Side-chain swaps in a minibinder against a response regulator receiver domain

The starting design was a helical minibinder of 64 residues, set against a response regulator receiver domain protein from Cyanophyceae. All structures and binding outcomes described here were computed, and none was measured.

Target sequence: MAIKTILLIDDEPTIRELVQICLHDLVGWNVATANSAQAGLKQLEIVHPDLILLDVLMPGMDMTSFLYRLHDNHSLRTIPVILLSVIADCFTSQQIQHLGVVGAIAKPFNPLTLPDQIIHVLGWTLQPEYQLSF

Starting design: MSEMERRAIALAAQGRYFDAMDYLRPFAKPSQLDSFAKIYNPYKNGKLDKEQAVMLQIRIIERQ

The binder sat on the target through helix 3, helix 4 and the loop between them. In helix 3, Ser35 and Asn41 hydrogen-bonded to target Asp25 and Glu17, respectively, Lys38 and Ile39 lay against target Ile21, and Pro42 met target Thr14 and Leu18. In the loop, Lys47 formed a salt bridge with target Glu12, and Leu48 covered target Leu18 and Pro111. Helix 4 placed Gln52 on target Pro111, Met55 on target Leu112, Leu56 on target Leu26 and Leu112, and Arg63 on target Asp25, Leu26 and Tyr130. Each mutant was compared with the working design, the best binder predicted up to that point.

(1) Leu56Phe weakened predicted binding relative to the working design. In helix 4, Leu56 had rested against target Leu26 and Leu112, and the mutant could not be placed with confidence. Phenylalanine is also hydrophobic, so the cause was probably the size or flat shape of its ring. Leucine was retained.

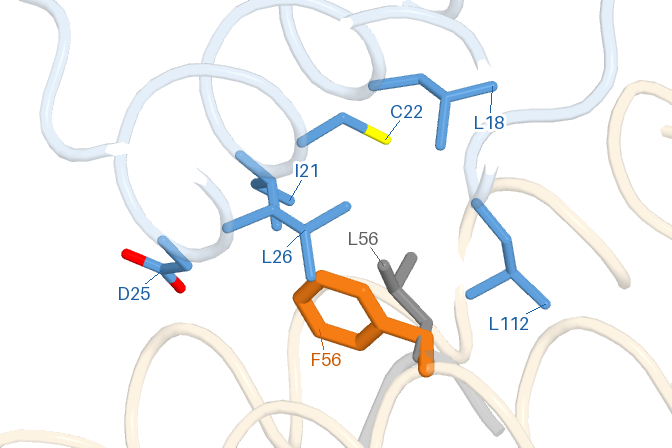
Leu56Phe near target Leu26 and Leu112, with the old side chain gray, the new one orange and target residues blue. Here and below, any dashes link polar atoms that lie close in one sampled model; the text follows the consensus of the predictions, so the two can differ.

(2) For Gln32Lys, predicted binding to the target was higher. Gln32 in helix 3 had made no lasting contact, whereas lysine formed a salt bridge with target Asp25, the likely source of the gain. Binder Ser35 stopped packing against that aspartate, and binder Arg63 left it and gained a hydrogen bond to the backbone of target Tyr130. This mutant became the working design.

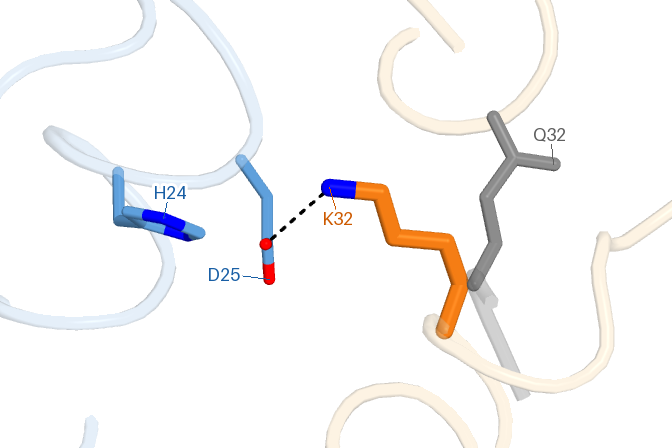
Gln32Lys beside target His24 and Asp25.

(3) When Lys47Ala and Leu48Asp were made together, the working design remained by far the better predicted binder. In the loop, Lys47 had paired with target Glu12 and touched target Thr14 and Ile15, while Leu48 had covered target Leu18 and Pro111. No reliable pose emerged. Losing the salt bridge, putting a carboxylate on a nonpolar patch, or both could have been responsible.

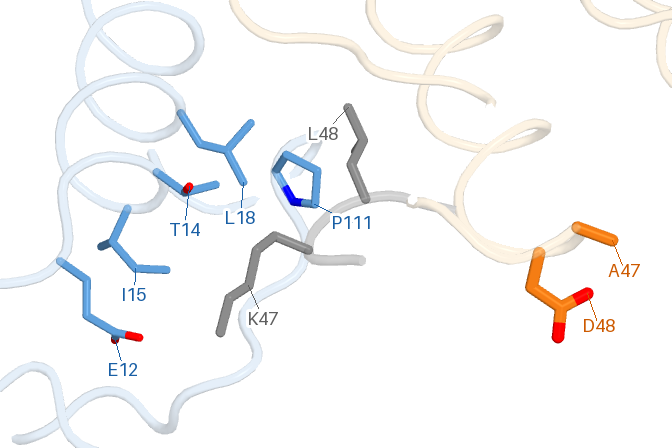
Lys47Ala and Leu48Asp laid onto the earlier pose, with target Glu12, Leu18 and Pro111.

(4) Lys38Arg with Leu56Tyr greatly weakened predicted binding. In the working design, Lys38 of helix 3 lay against target Glu17 and Leu56 against target Leu26 and Leu112, but the mutant's placement was uncertain. Arginine preserved the charge, and the first mutant cast suspicion on a ring at position 56, although neither swap was tested alone.

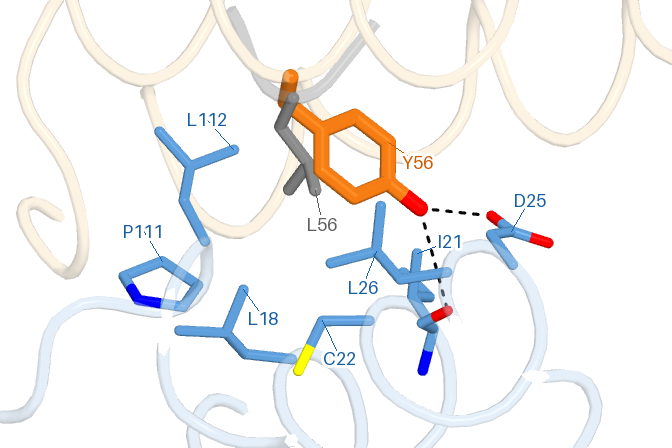
Leu56Tyr among target Ile21, Leu26 and Leu112.

(5) For Ser35Pro with Leu56Tyr, computed binding was far lower, and no dependable complex was obtained. Ser35 had touched target Ile21 and hydrogen-bonded to target Asp25. Proline lacks the hydroxyl and may have distorted helix 3, while tyrosine again brought bulk to the position facing the target leucines. Their effects could not be separated.

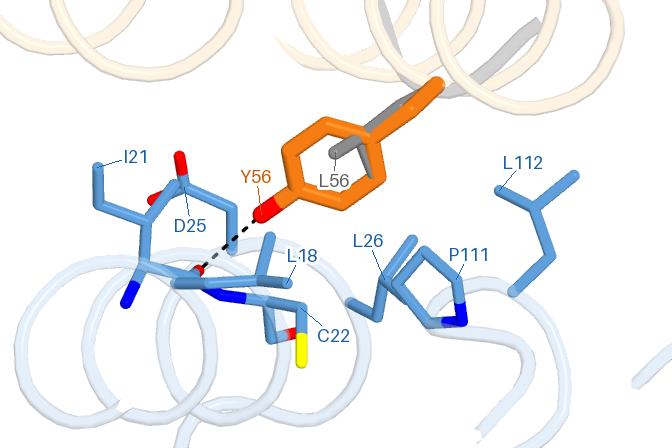
Leu56Tyr with target Leu18, Leu26, Pro111 and Leu112.

(6) Against Ile60Tyr, the working design was predicted to be much the better binder. Ile60 in helix 4 had leaned on target Asp25, and the mutant had no well-defined position on the target. The larger ring may have crowded this aspartate, which also served binder Lys32 and Ser35.

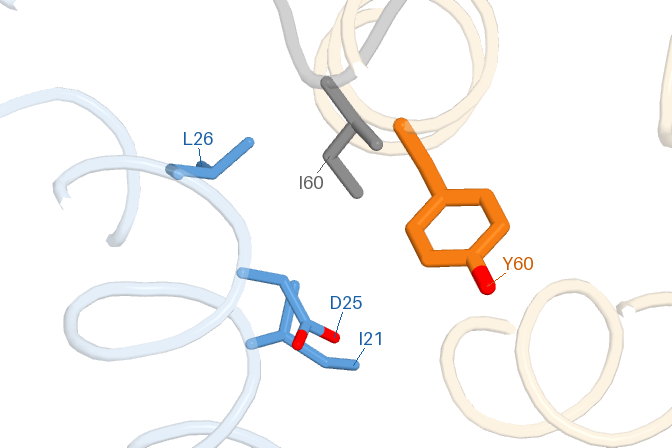
Ile60Tyr near target Ile21, Asp25 and Leu26.

(7) Leu48Lys sharply weakened modelled binding. The loop leucine had covered target Leu18 and Pro111, and with lysine the binder could not be reliably positioned. Together with the earlier aspartate mutant, this suggested that the nonpolar patch tolerated charge of either sign poorly, though only lysine was tested alone.

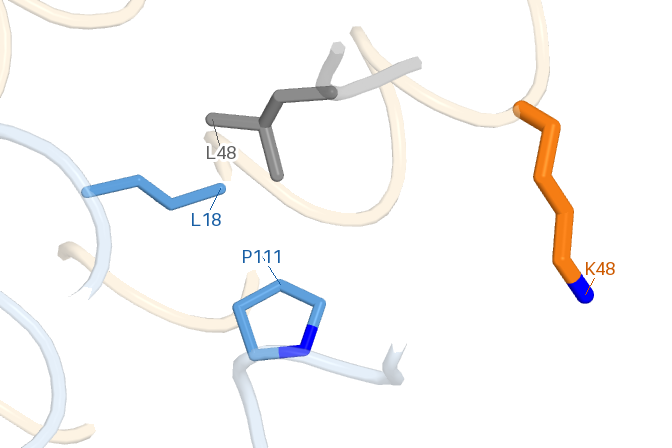
Leu48Lys laid onto the earlier pose, with target Leu18 and Pro111.

(8) For Leu56Phe, now made in the design carrying Lys32, predicted binding was far lower. Leucine's fit against target Leu26 and Leu112 again gave way to an uncertain pose. The added salt bridge apparently could not offset an aromatic ring here.

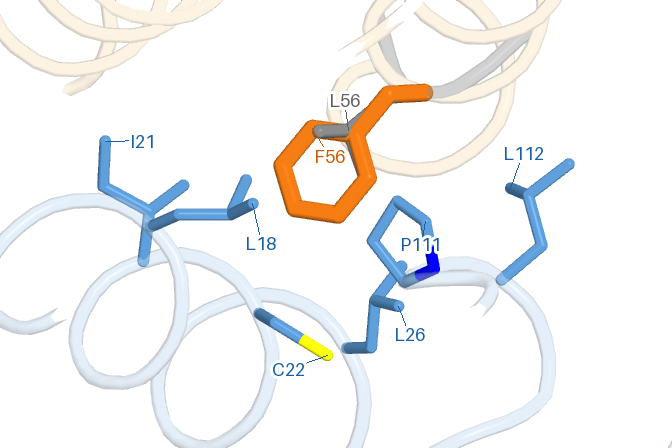
Leu56Phe among target Cys22, Leu26 and Leu112.

(9) When Arg63Phe was introduced, the working design remained the better predicted binder. Arg63 in helix 4 had contacted target Leu26 and Tyr130 and hydrogen-bonded to the latter's backbone, whereas phenylalanine only grazed target Asp25 and Leu26. Elsewhere, binder Asn45 replaced Lys47 against target Thr14, and binder Leu56 reached target Ile21. The ring seemed to give up arginine's contacts without seating closely itself.

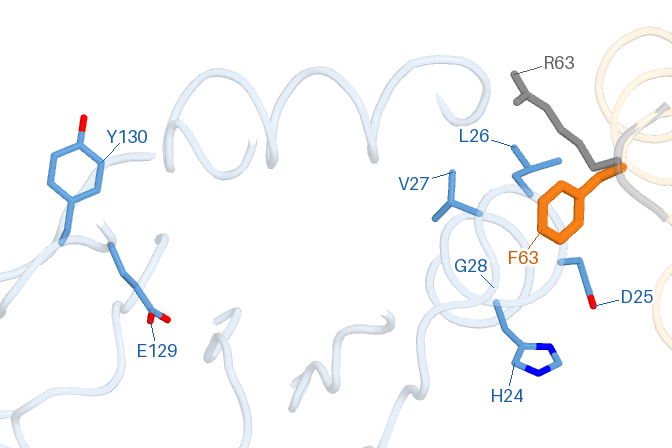
Arg63Phe near target Asp25, Leu26 and Tyr130.

(10) Ile39Ser with Arg59Glu greatly weakened predicted binding and left the pose unresolved. Ile39 in helix 3 had pressed on target Ile21, while Arg59 in helix 4 had only brushed target Leu26 and Leu112. Shrinking a hydrophobic contact to a small polar group was a plausible cause, but the charge reversal may also have contributed.

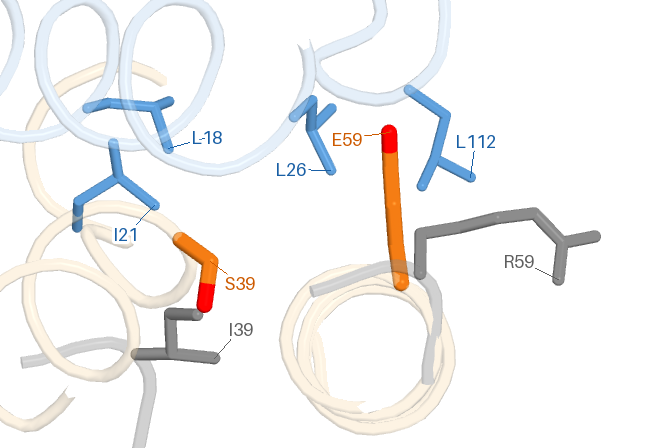
Ile39Ser and Arg59Glu laid onto the earlier pose, with target Ile21, Leu26 and Leu112.

(11) For Tyr43His, computed binding was higher. Tyr43 in helix 3 had made only a glancing contact with target Thr14, and histidine had no consistent partner on the target. Binder Lys47 also lost its contact with that threonine. These changes did not explain the gain. His43 was carried forward alongside Lys32.

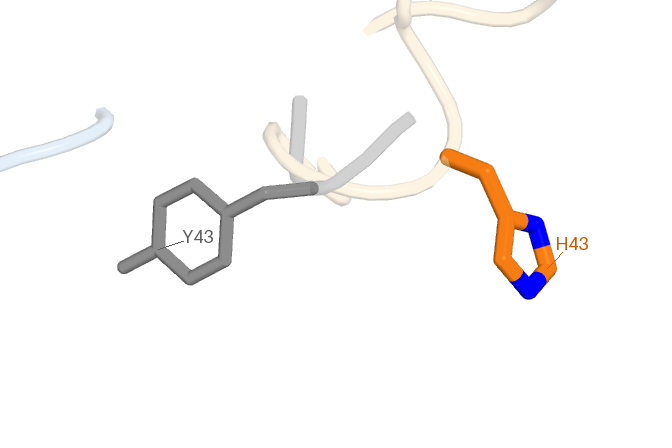
Tyr43His, with the old binder laid onto the new pose and no target residue close enough to draw.

(12) Against Met1Pro with Pro26Leu, the working design was by far the better predicted binder. Neither position 1, at the binder's terminus, nor position 26, in helix 2, engaged the target before or after, and binder Lys47 merely regained target Thr14. The contacts left the loss unexplained, although an effect on the binder's own fold was possible.

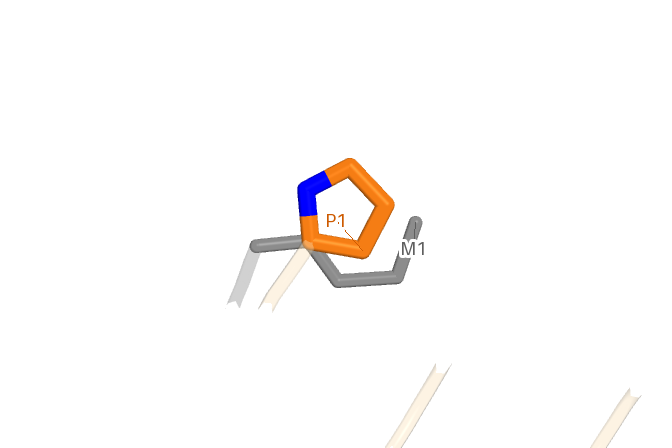
Met1Pro, with no target residue close enough to draw.

(13) Lys47Arg with Leu56Ile severely weakened predicted binding. Lys47 had paired with target Glu12 and touched target Ile15, and Leu56 had met target Leu26 and Leu112. Although charge and hydrophobicity were conserved, no trustworthy pose resulted. Side-chain shape therefore seemed to matter at one or both positions.

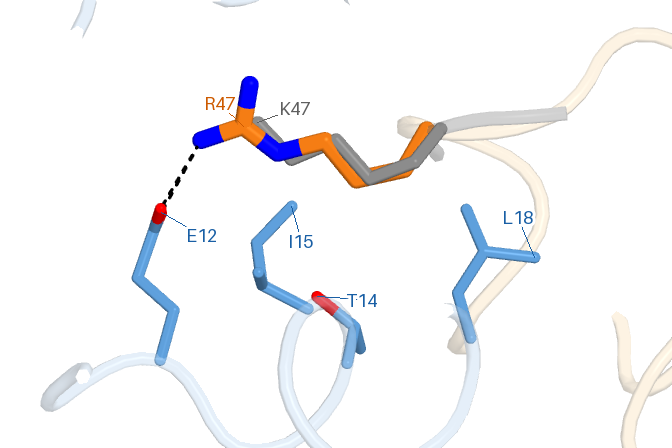
Lys47Arg near target Glu12, Thr14, Ile15 and Leu18.

(14) For Asn45Asp, modelled binding was lower. Asn45 in helix 3 had just reached target Thr14, and aspartate made no persistent contact. So small a change in contacts explained little, though added negative charge may have been unfavorable near a target surface bearing Glu12 and Glu17. Asparagine was retained.

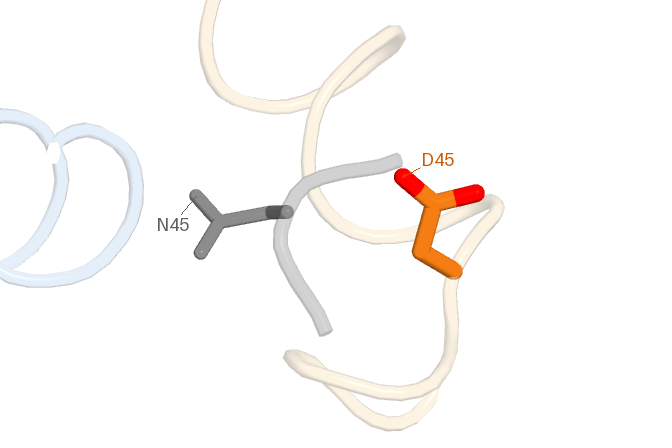
Asn45Asp, with the old binder laid onto the new pose and no target residue within drawing range.

(15) When Lys32Tyr and Ser35Asn were combined, the working design remained far ahead in predicted binding. Lys32 had formed a salt bridge and Ser35 a hydrogen bond with target Asp25, the serine also touching target Ile21. The mutant could not be placed reliably. Tyrosine removed the positive charge and asparagine may have fitted poorly in serine's place, but neither effect was isolated.

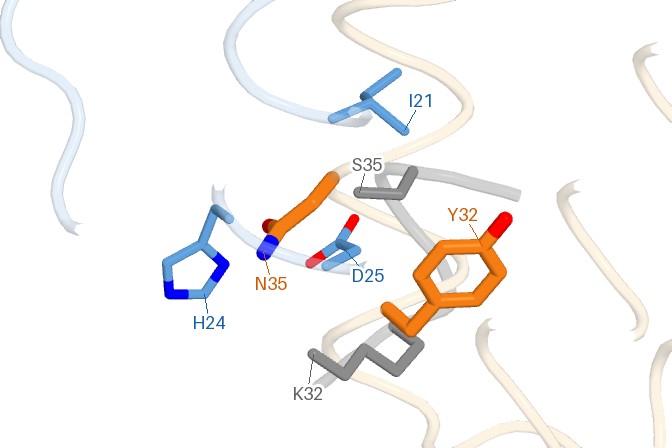
Lys32Tyr and Ser35Asn laid onto the earlier pose, with target Ile21, His24 and Asp25.

(16) Pro42Met improved predicted binding relative to the working design. By this stage Pro42 in helix 3 had no stable target contact, whereas methionine lay across target Thr14, Glu17 and Leu18. Binder Lys47 traded target Glu12 and Ile15 for Thr14, binder Leu48 lost target Pro111, and binder Leu56 gained target Ile21. The long, flexible side chain probably filled enough space to outweigh the lost salt bridge, and removing proline may also have eased the helix. Met42 was kept.

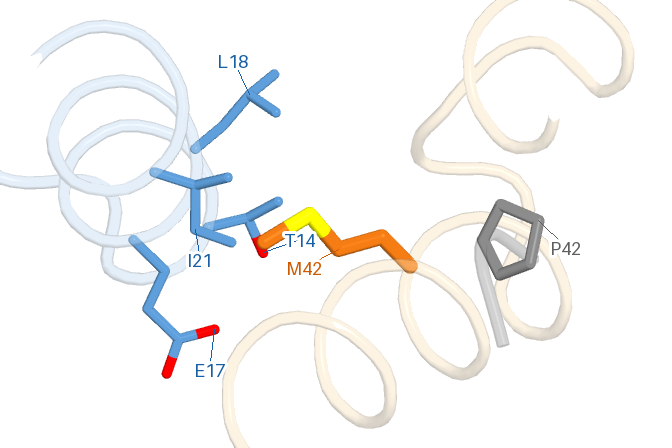
Pro42Met with target Thr14, Glu17, Leu18 and Ile21.

(17) For His43Ala with Arg63Val, predicted binding was higher. Position 43 made no regular target contact with either residue. Arg63 had touched target Leu26 and Tyr130 and hydrogen-bonded to the leucine's backbone, and valine kept only the packing against that leucine. Binder Leu56 lost target Ile21. A compact nonpolar group may have suited position 63, or alanine may have stabilized helix 3, so neither swap could be credited alone. Both were kept.

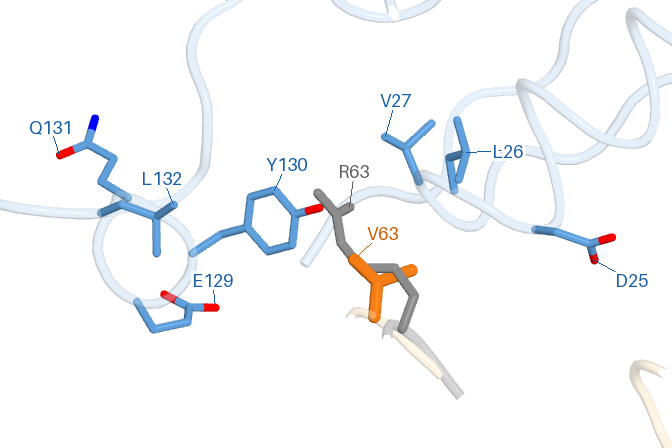
Arg63Val near target Asp25, Leu26 and Tyr130.

This last mutant was the best overall. It carried Gln32Lys, Pro42Met, Tyr43Ala and Arg63Val relative to the start and was predicted to bind far better, with a confidently modelled interface.

Final design: MSEMERRAIALAAQGRYFDAMDYLRPFAKPSKLDSFAKIYNMAKNGKLDKEQAVMLQIRIIEVQ

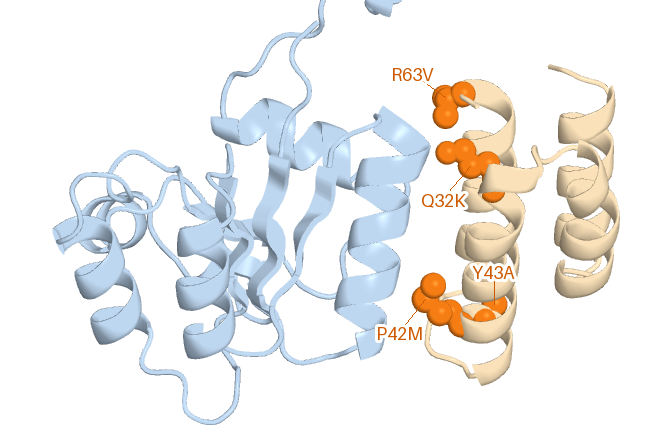
The final complex, with the target pale blue, the binder pale orange and side chains that differ from the start as orange spheres.

Overall, the predictions favored a binder that covered the target's nonpolar surface with nonaromatic hydrophobic side chains: Ile39 on target Ile21, Met42 and Leu48 on target Leu18, Met55 and Leu56 on target Leu112, and Leu56 and Val63 on target Leu26. At target Asp25 they favored a positive charge at binder position 32, with a small hydrogen-bonding serine at 35 and isoleucine at 60. Binder Lys38, Lys47, Gln52 and Arg59 completed the interface through packing, while the salt bridge to target Glu12 and the contacts with target Tyr130 appeared dispensable.

On the binder, the predictions disfavored aromatic rings at positions 56, 60 and 63, charge at 48 and aspartate at 45. Evidence from paired swaps argued, less directly, against replacing Ser35, making position 39 polar or assuming that positions away from the interface were free to change. Leucine remained the preferred residue at 56, since every mutant that replaced it was predicted to bind less well.